The target is a DUF6950 family protein from Alphaproteobacteria, possibly a single domain of it. The site is a largely helical surface bordered by loops and strands, and the binder is a 117-residue nanobody.

Target sequence: MHLDDYLDAASRRPWIYGGGHDGWQGHDCTLFLANWAHSFGRGDPGVYRGSYATKEEAVAIIERARGLVPLIMTALVNVGWRGRDGDPQDGDIGVVVCDGIDVGAIRRGRRWIIADEHQLAHLPGNLFIRTVWHP

Starting nanobody: QVQLQESGGGLVQAGGSLRLSCKASGIILSRHVNTWYRQAPGKERELVALILGEDLTLTVDSVKGRFTISRDNVQNTVYLEMNNLKPEDTAVYYCNALDLRLQRLYWGQGTQVTVSS

In silico complex, binder last:
Amino acid sequence: MHLDDYLDAASRRPWIYGGGHDGWQGHDCTLFLANWAHSFGRGDPGVYRGSYATKEEAVAIIERARGLVPLIMTALVNVGWRGRDGDPQDGDIGVVVCDGIDVGAIRRGRRWIIADEHQLAHLPGNLFIRTVWHP
Amino acid sequence: QVQLQESGGGLVQAGGSLRLSCKASGIILSRHVNTWYRQAPGKERELVALILGEDLTLTVDSVKGRFTISRDNVQNTVYLEMNNLKPEDTAVYYCNALDLRLQRLYWGQGTQVTVSS
Repeated sequence: MHLDDYLDAASRRPWIYGGGHDGWQGHDCTLFLANWAHSFGRGDPGVYRGSYATKEEAVAIIERARGLVPLIMTALVNVGWRGRDGDPQDGDIGVVVCDGIDVGAIRRGRRWIIADEHQLAHLPGNLFIRTVWHP
Repeated sequence: QVQLQESGGGLVQAGGSLRLSCKASGIILSRHVNTWYRQAPGKERELVALILGEDLTLTVDSVKGRFTISRDNVQNTVYLEMNNLKPEDTAVYYCNALDLRLQRLYWGQGTQVTVSS
């Protein structure tokens, strides 16, 4: 799937922690990333899809995993994504720091795209990068 | 040299039980994310269960309540306890270990599980 087509479709997806009963009825901040990676046809990296339904449950998963990077890395590497050593490219997934908080995002041009409860948000492309993966 | 060796597969009747083992050498499993995958003929490889850290485990909905992942740090071995097996559980089962710091993924060679009706 082309990145711009994915982002257009994702901008209309309902916000549902865990994706709903079957895990595909909506998205949240991490399933936004998982759905993009899934579009490459290498399996679903959304390993917790459908296993939680509230923000508090999602936060608990991240805390027990000791951070967002371990969760996203485990999901992506197991479906064939690799760490990128150079500058981010369109369609890369990264964990970046925004206002002291780790956030998972998709690279598009000179911006990082995240999903929040109301919209896709565009963050500056020069945020501190903890790590970046490419397909 | 890193090796992951699965064992414990075989032929079992529906409703039966098996315990798969994944013994590691050359790495310390408790310092890795440990995962079981399975792949049936003609299908994509799918996640079955994982351990991340000391106590975070996940099993997928299709095996929830029937399969349990665990780790023995002394034996450096990860287990998949499989109960109430169904013909749809028939697959080659693989363990893997992910080093989060190096982003290095190690795979075993797989063990066949066949569930007859």

Numbering is sequential along each chain and follows no antibody scheme. Initially, the binder's CDR2 loop meets target V47, Y48, R64 and A65, while CDR3 covers target P70, M73, T74, V77, N78 and W133. All structures, and all judgments of whether binding rises, falls or holds, are computed rather than measured.

## Variant 1: L100Y

L100Y leaves the predicted hold on the target far looser than in the starting design. The CDR3 leucine rests against target P70 and M73, whereas the tyrosine variant cannot be placed reliably, leaving no contacts to explain the loss.

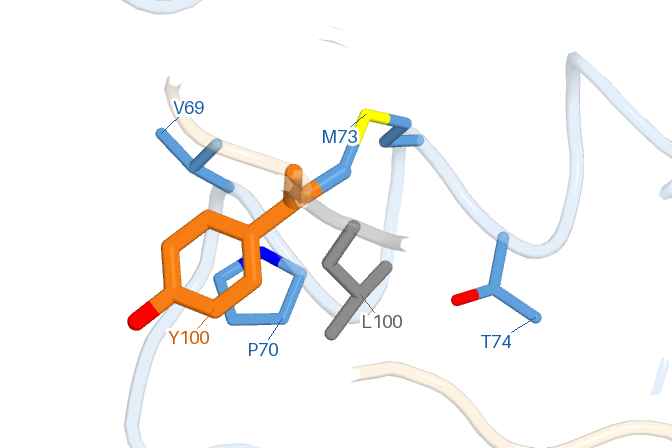
L100Y is shown with the old side chain in gray, the new one in orange and target V69, P70, M73 and T74 in blue. Here and below, any dashes link polar atoms that lie close in one sampled model; the text counts only contacts that most of the models share.

## Variant 2: V33T and L52M

V33T with L52M is predicted to be beneficial, and both are carried forward. In CDR1, valine only grazes target T74, while the similarly sized threonine packs against it and adds a hydrogen bond. In CDR2, the longer methionine keeps leucine's contact with target A65 and reaches target P70 and L71. Binder E54 and D55 also gain salt bridges to target R66 and R64, respectively. Neither substitution can be credited alone.

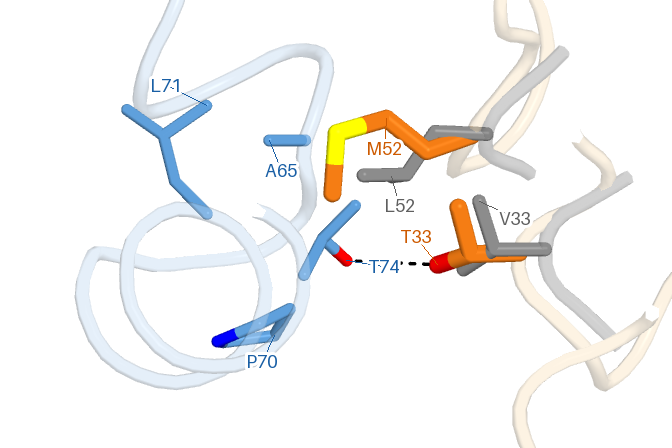
V33T and L52M are shown with target A65, P70, L71 and T74.

## Variant 3: L58I

In predicted binding, L58I is a step backward from the best design so far. Either CDR2 side chain contacts target V47 and Y48, while binder M52 trades target P70 for T74. The contacts give no clear cause, though isoleucine's branch near the backbone may fit less well.

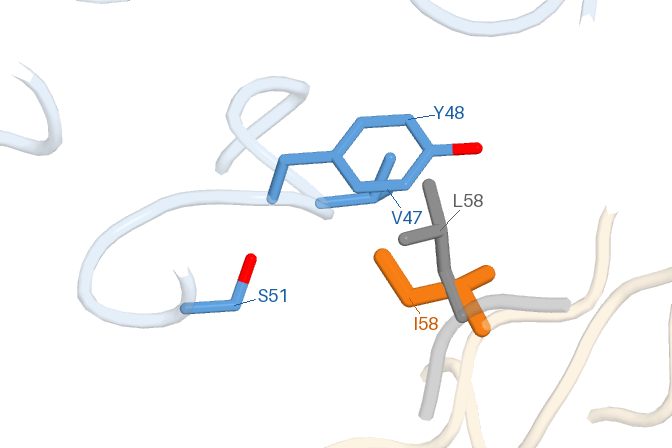
L58I is shown with target V47, Y48 and S51.

## Variant 4: Q103Y

Q103Y sharply lowers predicted affinity. The CDR3 glutamine lies against target M73 and hydrogen-bonds to target W133, but with tyrosine no dependable complex emerges. A rigid ring probably cannot reproduce the placement of the flexible amide.

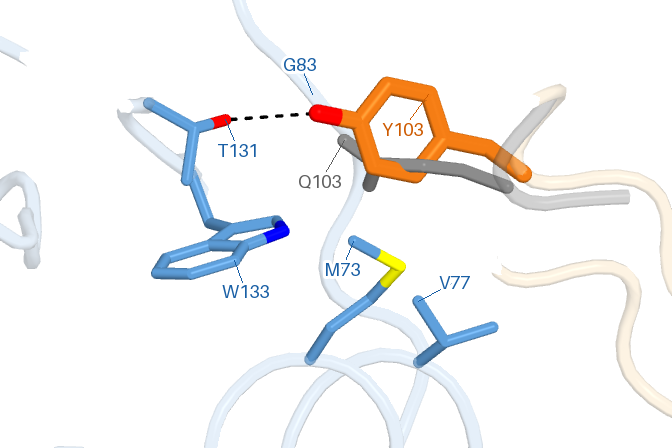
Q103Y is shown with target M73, V77, G83, T131 and W133.

## Variant 5: L100Q

L100Q loosens the modelled hold relative to the best design so far. Glutamine retains the contacts with target P70 and M73, and binder M52 and L56 even gain packing. A polar amide is plausibly a poorer partner than leucine for this nonpolar patch.

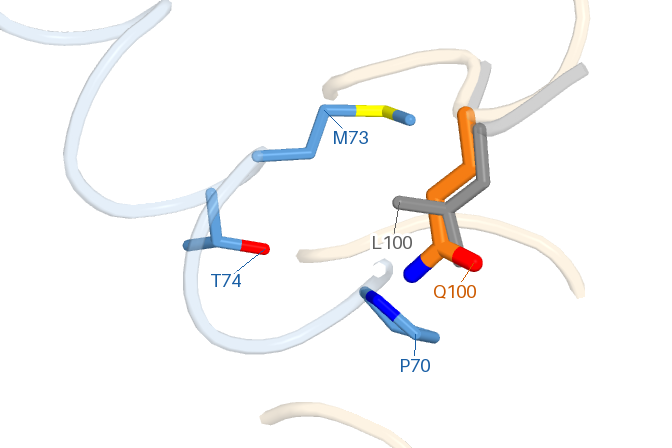
L100Q is shown with target P70, M73 and T74.

## Variant 6: D99S and L105P

The computed verdict on D99S with L105P is strongly detrimental. Within CDR3, S99 only brushes target M73, where aspartate had no steady contact, and P105 loses leucine's packing against target V77 and N78. Despite some gains elsewhere, binder L47 and L50 also lose target V47. Proline may distort the backbone, but its effect is not isolated here.

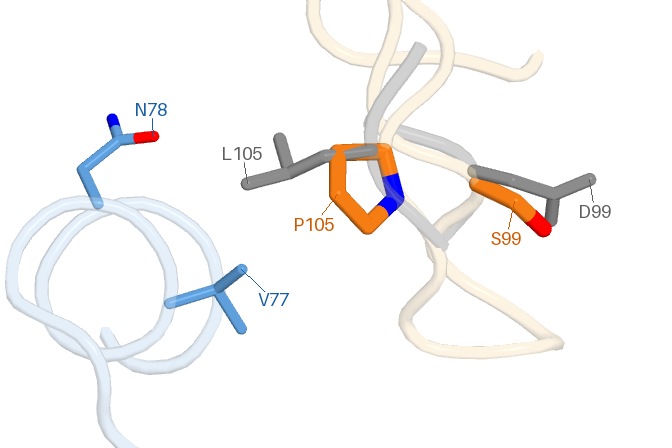
D99S and L105P are shown with target V77 and N78.

## Variant 7: L98Y and L100R

For predicted binding, L98Y with L100R is a large step backward. These CDR3 leucines together cover target P70, M73, T74 and V77, and the variant has no trustworthy bound position. Extra bulk, a charge on a mostly nonpolar surface, or both could be responsible.

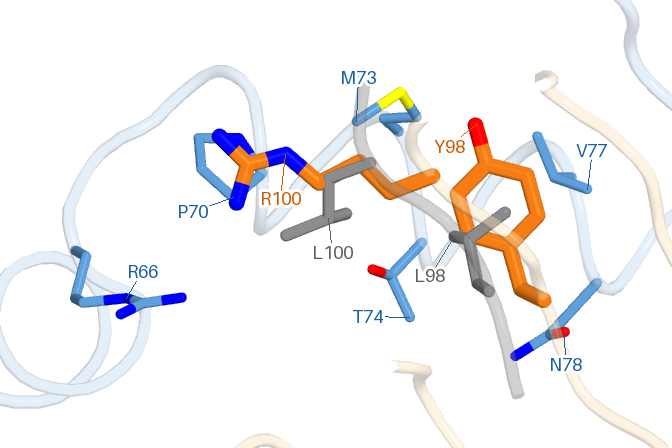
L98Y and L100R are shown with target R66, P70, M73, T74, V77 and N78.

## Variant 8: L100Y

L100Y, now made alongside T33 and M52, raises predicted affinity and is carried forward. Like leucine, tyrosine contacts target P70 and M73, and aromatic rings generally pack well against proline and methionine. Binder Q103 gains a hydrogen bond to target T131, and CDR2 gains packing while Y37, L47 and L50 of the binder lose some.

Variant 1 differs only in lacking V33T and L52M, so the effect of tyrosine depends on that background. One or both substitutions may steady an arrangement that accommodates the ring.

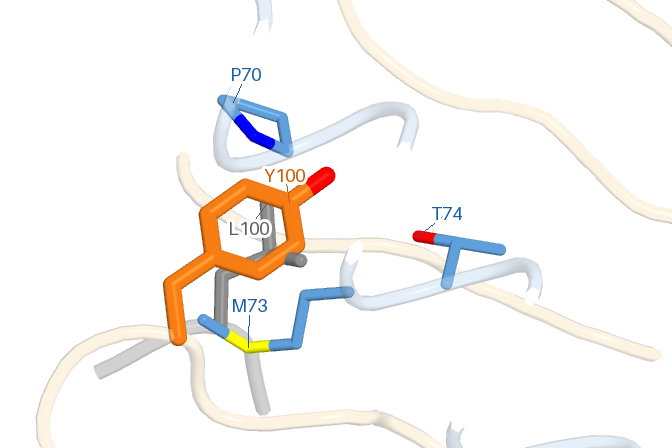
L100Y is shown with target P70, M73 and T74.

## Variant 9: E54D and L98D

E54D with L98D leaves the expected hold far looser than in the best design so far. Beforehand, E54 in CDR2 only skims target R64 and R66, whereas L98 packs against target M73, T74 and V77. Afterward, the binder's placement is uncertain. Burying a charge at position 98 seems the likelier cause, although the substitutions are not separated.

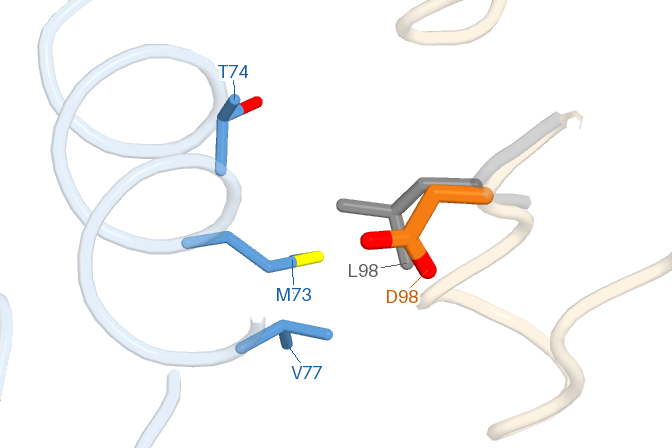
L98D is shown with target M73, T74 and V77, with the variant laid onto the earlier design's pose.

## Variant 10: L98T

L98T is computed to be strongly detrimental. Leucine's packing against target M73, T74 and V77 gives way to an unreliable model. Threonine is shorter and more polar, and probably covers this patch poorly.

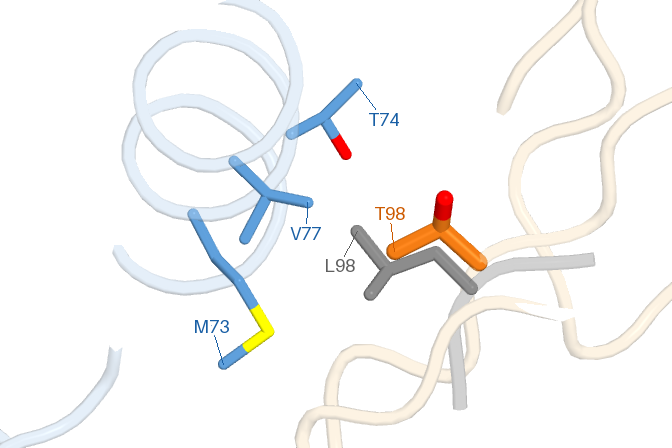
L98T is shown with target M73, T74 and V77.

## Variant 11: Y100L and L105P

In modelled binding, Y100L with L105P falls far behind the best design so far. Position 100 still contacts target P70 and M73, and position 105 target V77, but binder Q103 loses its hydrogen bond to target T131. Undoing the tyrosine probably explains part of the loss, and proline, shared with variant 6, may add backbone strain.

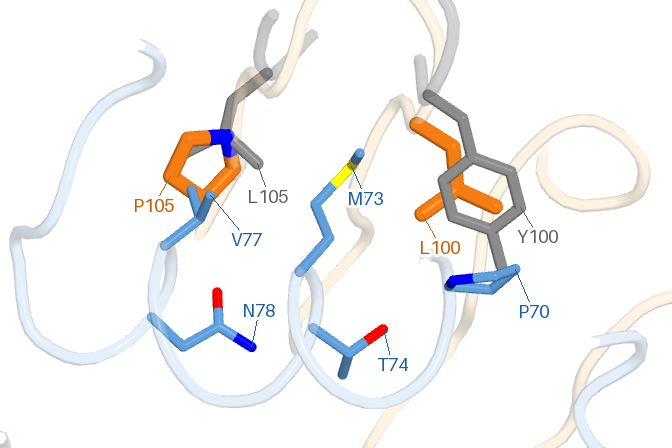
Y100L and L105P are shown with target P70, M73, T74, V77 and N78.

## Variant 12: L98V

L98V greatly lowers expected affinity. Leucine spans target M73, T74 and V77, but the valine variant finds no convincing fit. Since valine is also nonpolar, side-chain length and shape appear to matter as well.

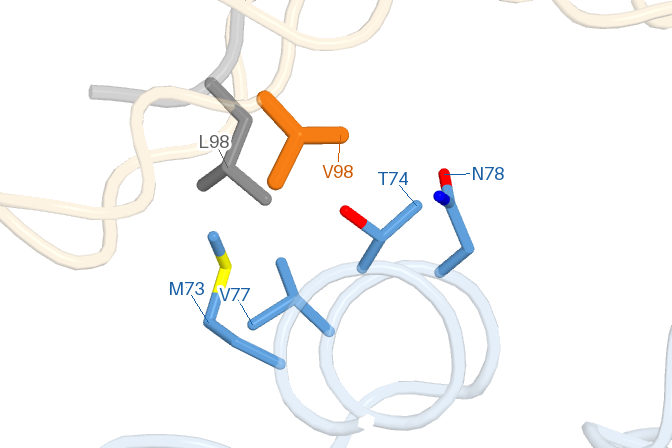
L98V is shown with target M73, T74, V77 and N78.

## Variant 13: L98W

L98W makes the predicted hold much looser. No reliable interface replaces leucine's contacts with target M73, T74 and V77. With both smaller and larger residues faring poorly, the space seems closely matched to leucine.

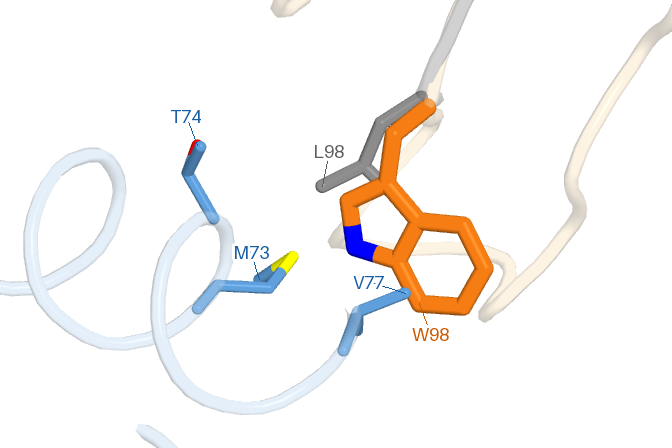
L98W is shown with target M73, T74 and V77, with the variant laid onto the earlier design's pose.

## Variant 14: L58M

The computed verdict on L58M is beneficial, and it is carried forward. Methionine keeps leucine's contacts with target V47 and Y48, and binder M52 now also reaches that tyrosine. An unbranched, flexible chain may settle here more easily than leucine or isoleucine.

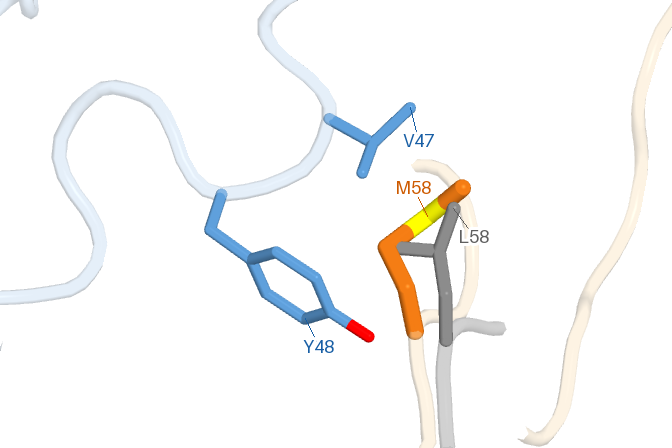
L58M is shown with target V47 and Y48.

## Variant 15: Y100D

In predicted binding, Y100D is a large step backward from the best design so far. The ring lying against target P70 and M73 is removed, and the complex can no longer be modelled with confidence. A short, charged side chain probably suits this nonpolar surface poorly, consistent with the milder loss for glutamine.

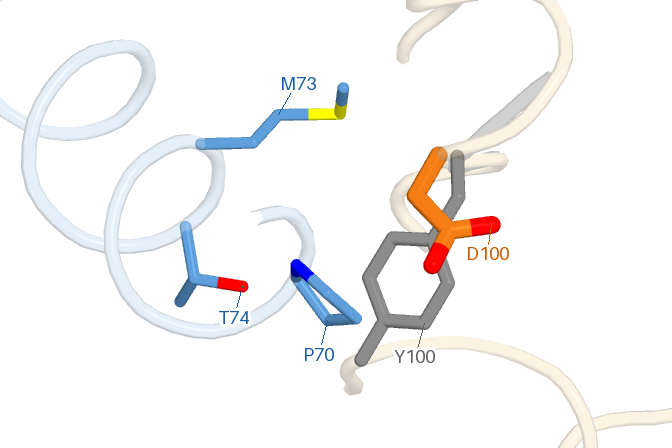
Y100D is shown with target P70, M73 and T74.

## Final design and target preferences

The best design overall is variant 14, carrying V33T, L52M, L58M and L100Y. It is predicted to bind far better than the starting nanobody, and its interface is modelled with confidence.

Final sequence: QVQLQESGGGLVQAGGSLRLSCKASGIILSRHTNTWYRQAPGKERELVALIMGEDLTMTVDSVKGRFTISRDNVQNTVYLEMNNLKPEDTAVYYCNALDYRLQRLYWGQGTQVTVSS

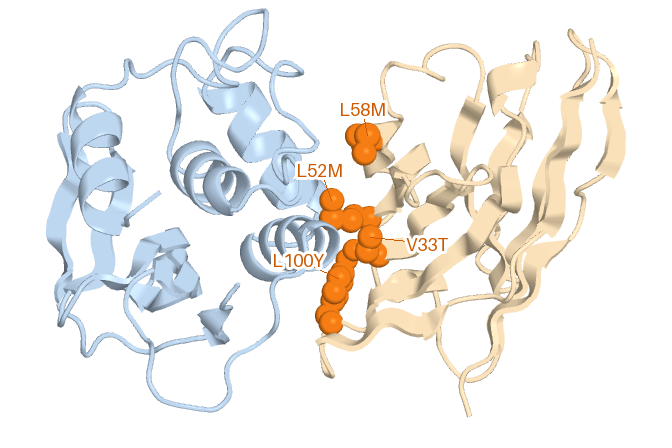
The final complex is shown with the target in pale blue, the binder in pale orange and side chains that differ from the start as orange spheres.

The predictions favor nonpolar packing supported by polar contacts. In CDR3, this means leucine at 98 against target M73, T74 and V77, leucine at 105 against target V77, and glutamine at 103 hydrogen-bonding to target T131 and W133. Tyrosine is preferred at 100, over target P70 and M73, in the background containing T33 and M52.

That pair, favored together, supplies a hydrogen bond to target T74 and flexible packing across target Y48, A65, L71 and T74. Methionine at 58 covers target V47 and Y48. Binder S30, Y37 and D55 provide further polar contacts and L56 further packing, though none is varied here.

The predictions disfavor smaller or bulkier residues at 98, glutamine or aspartate at 100, tyrosine at 103 and isoleucine at 58. Proline at 105 is also probably best avoided, although it appears only in paired substitutions.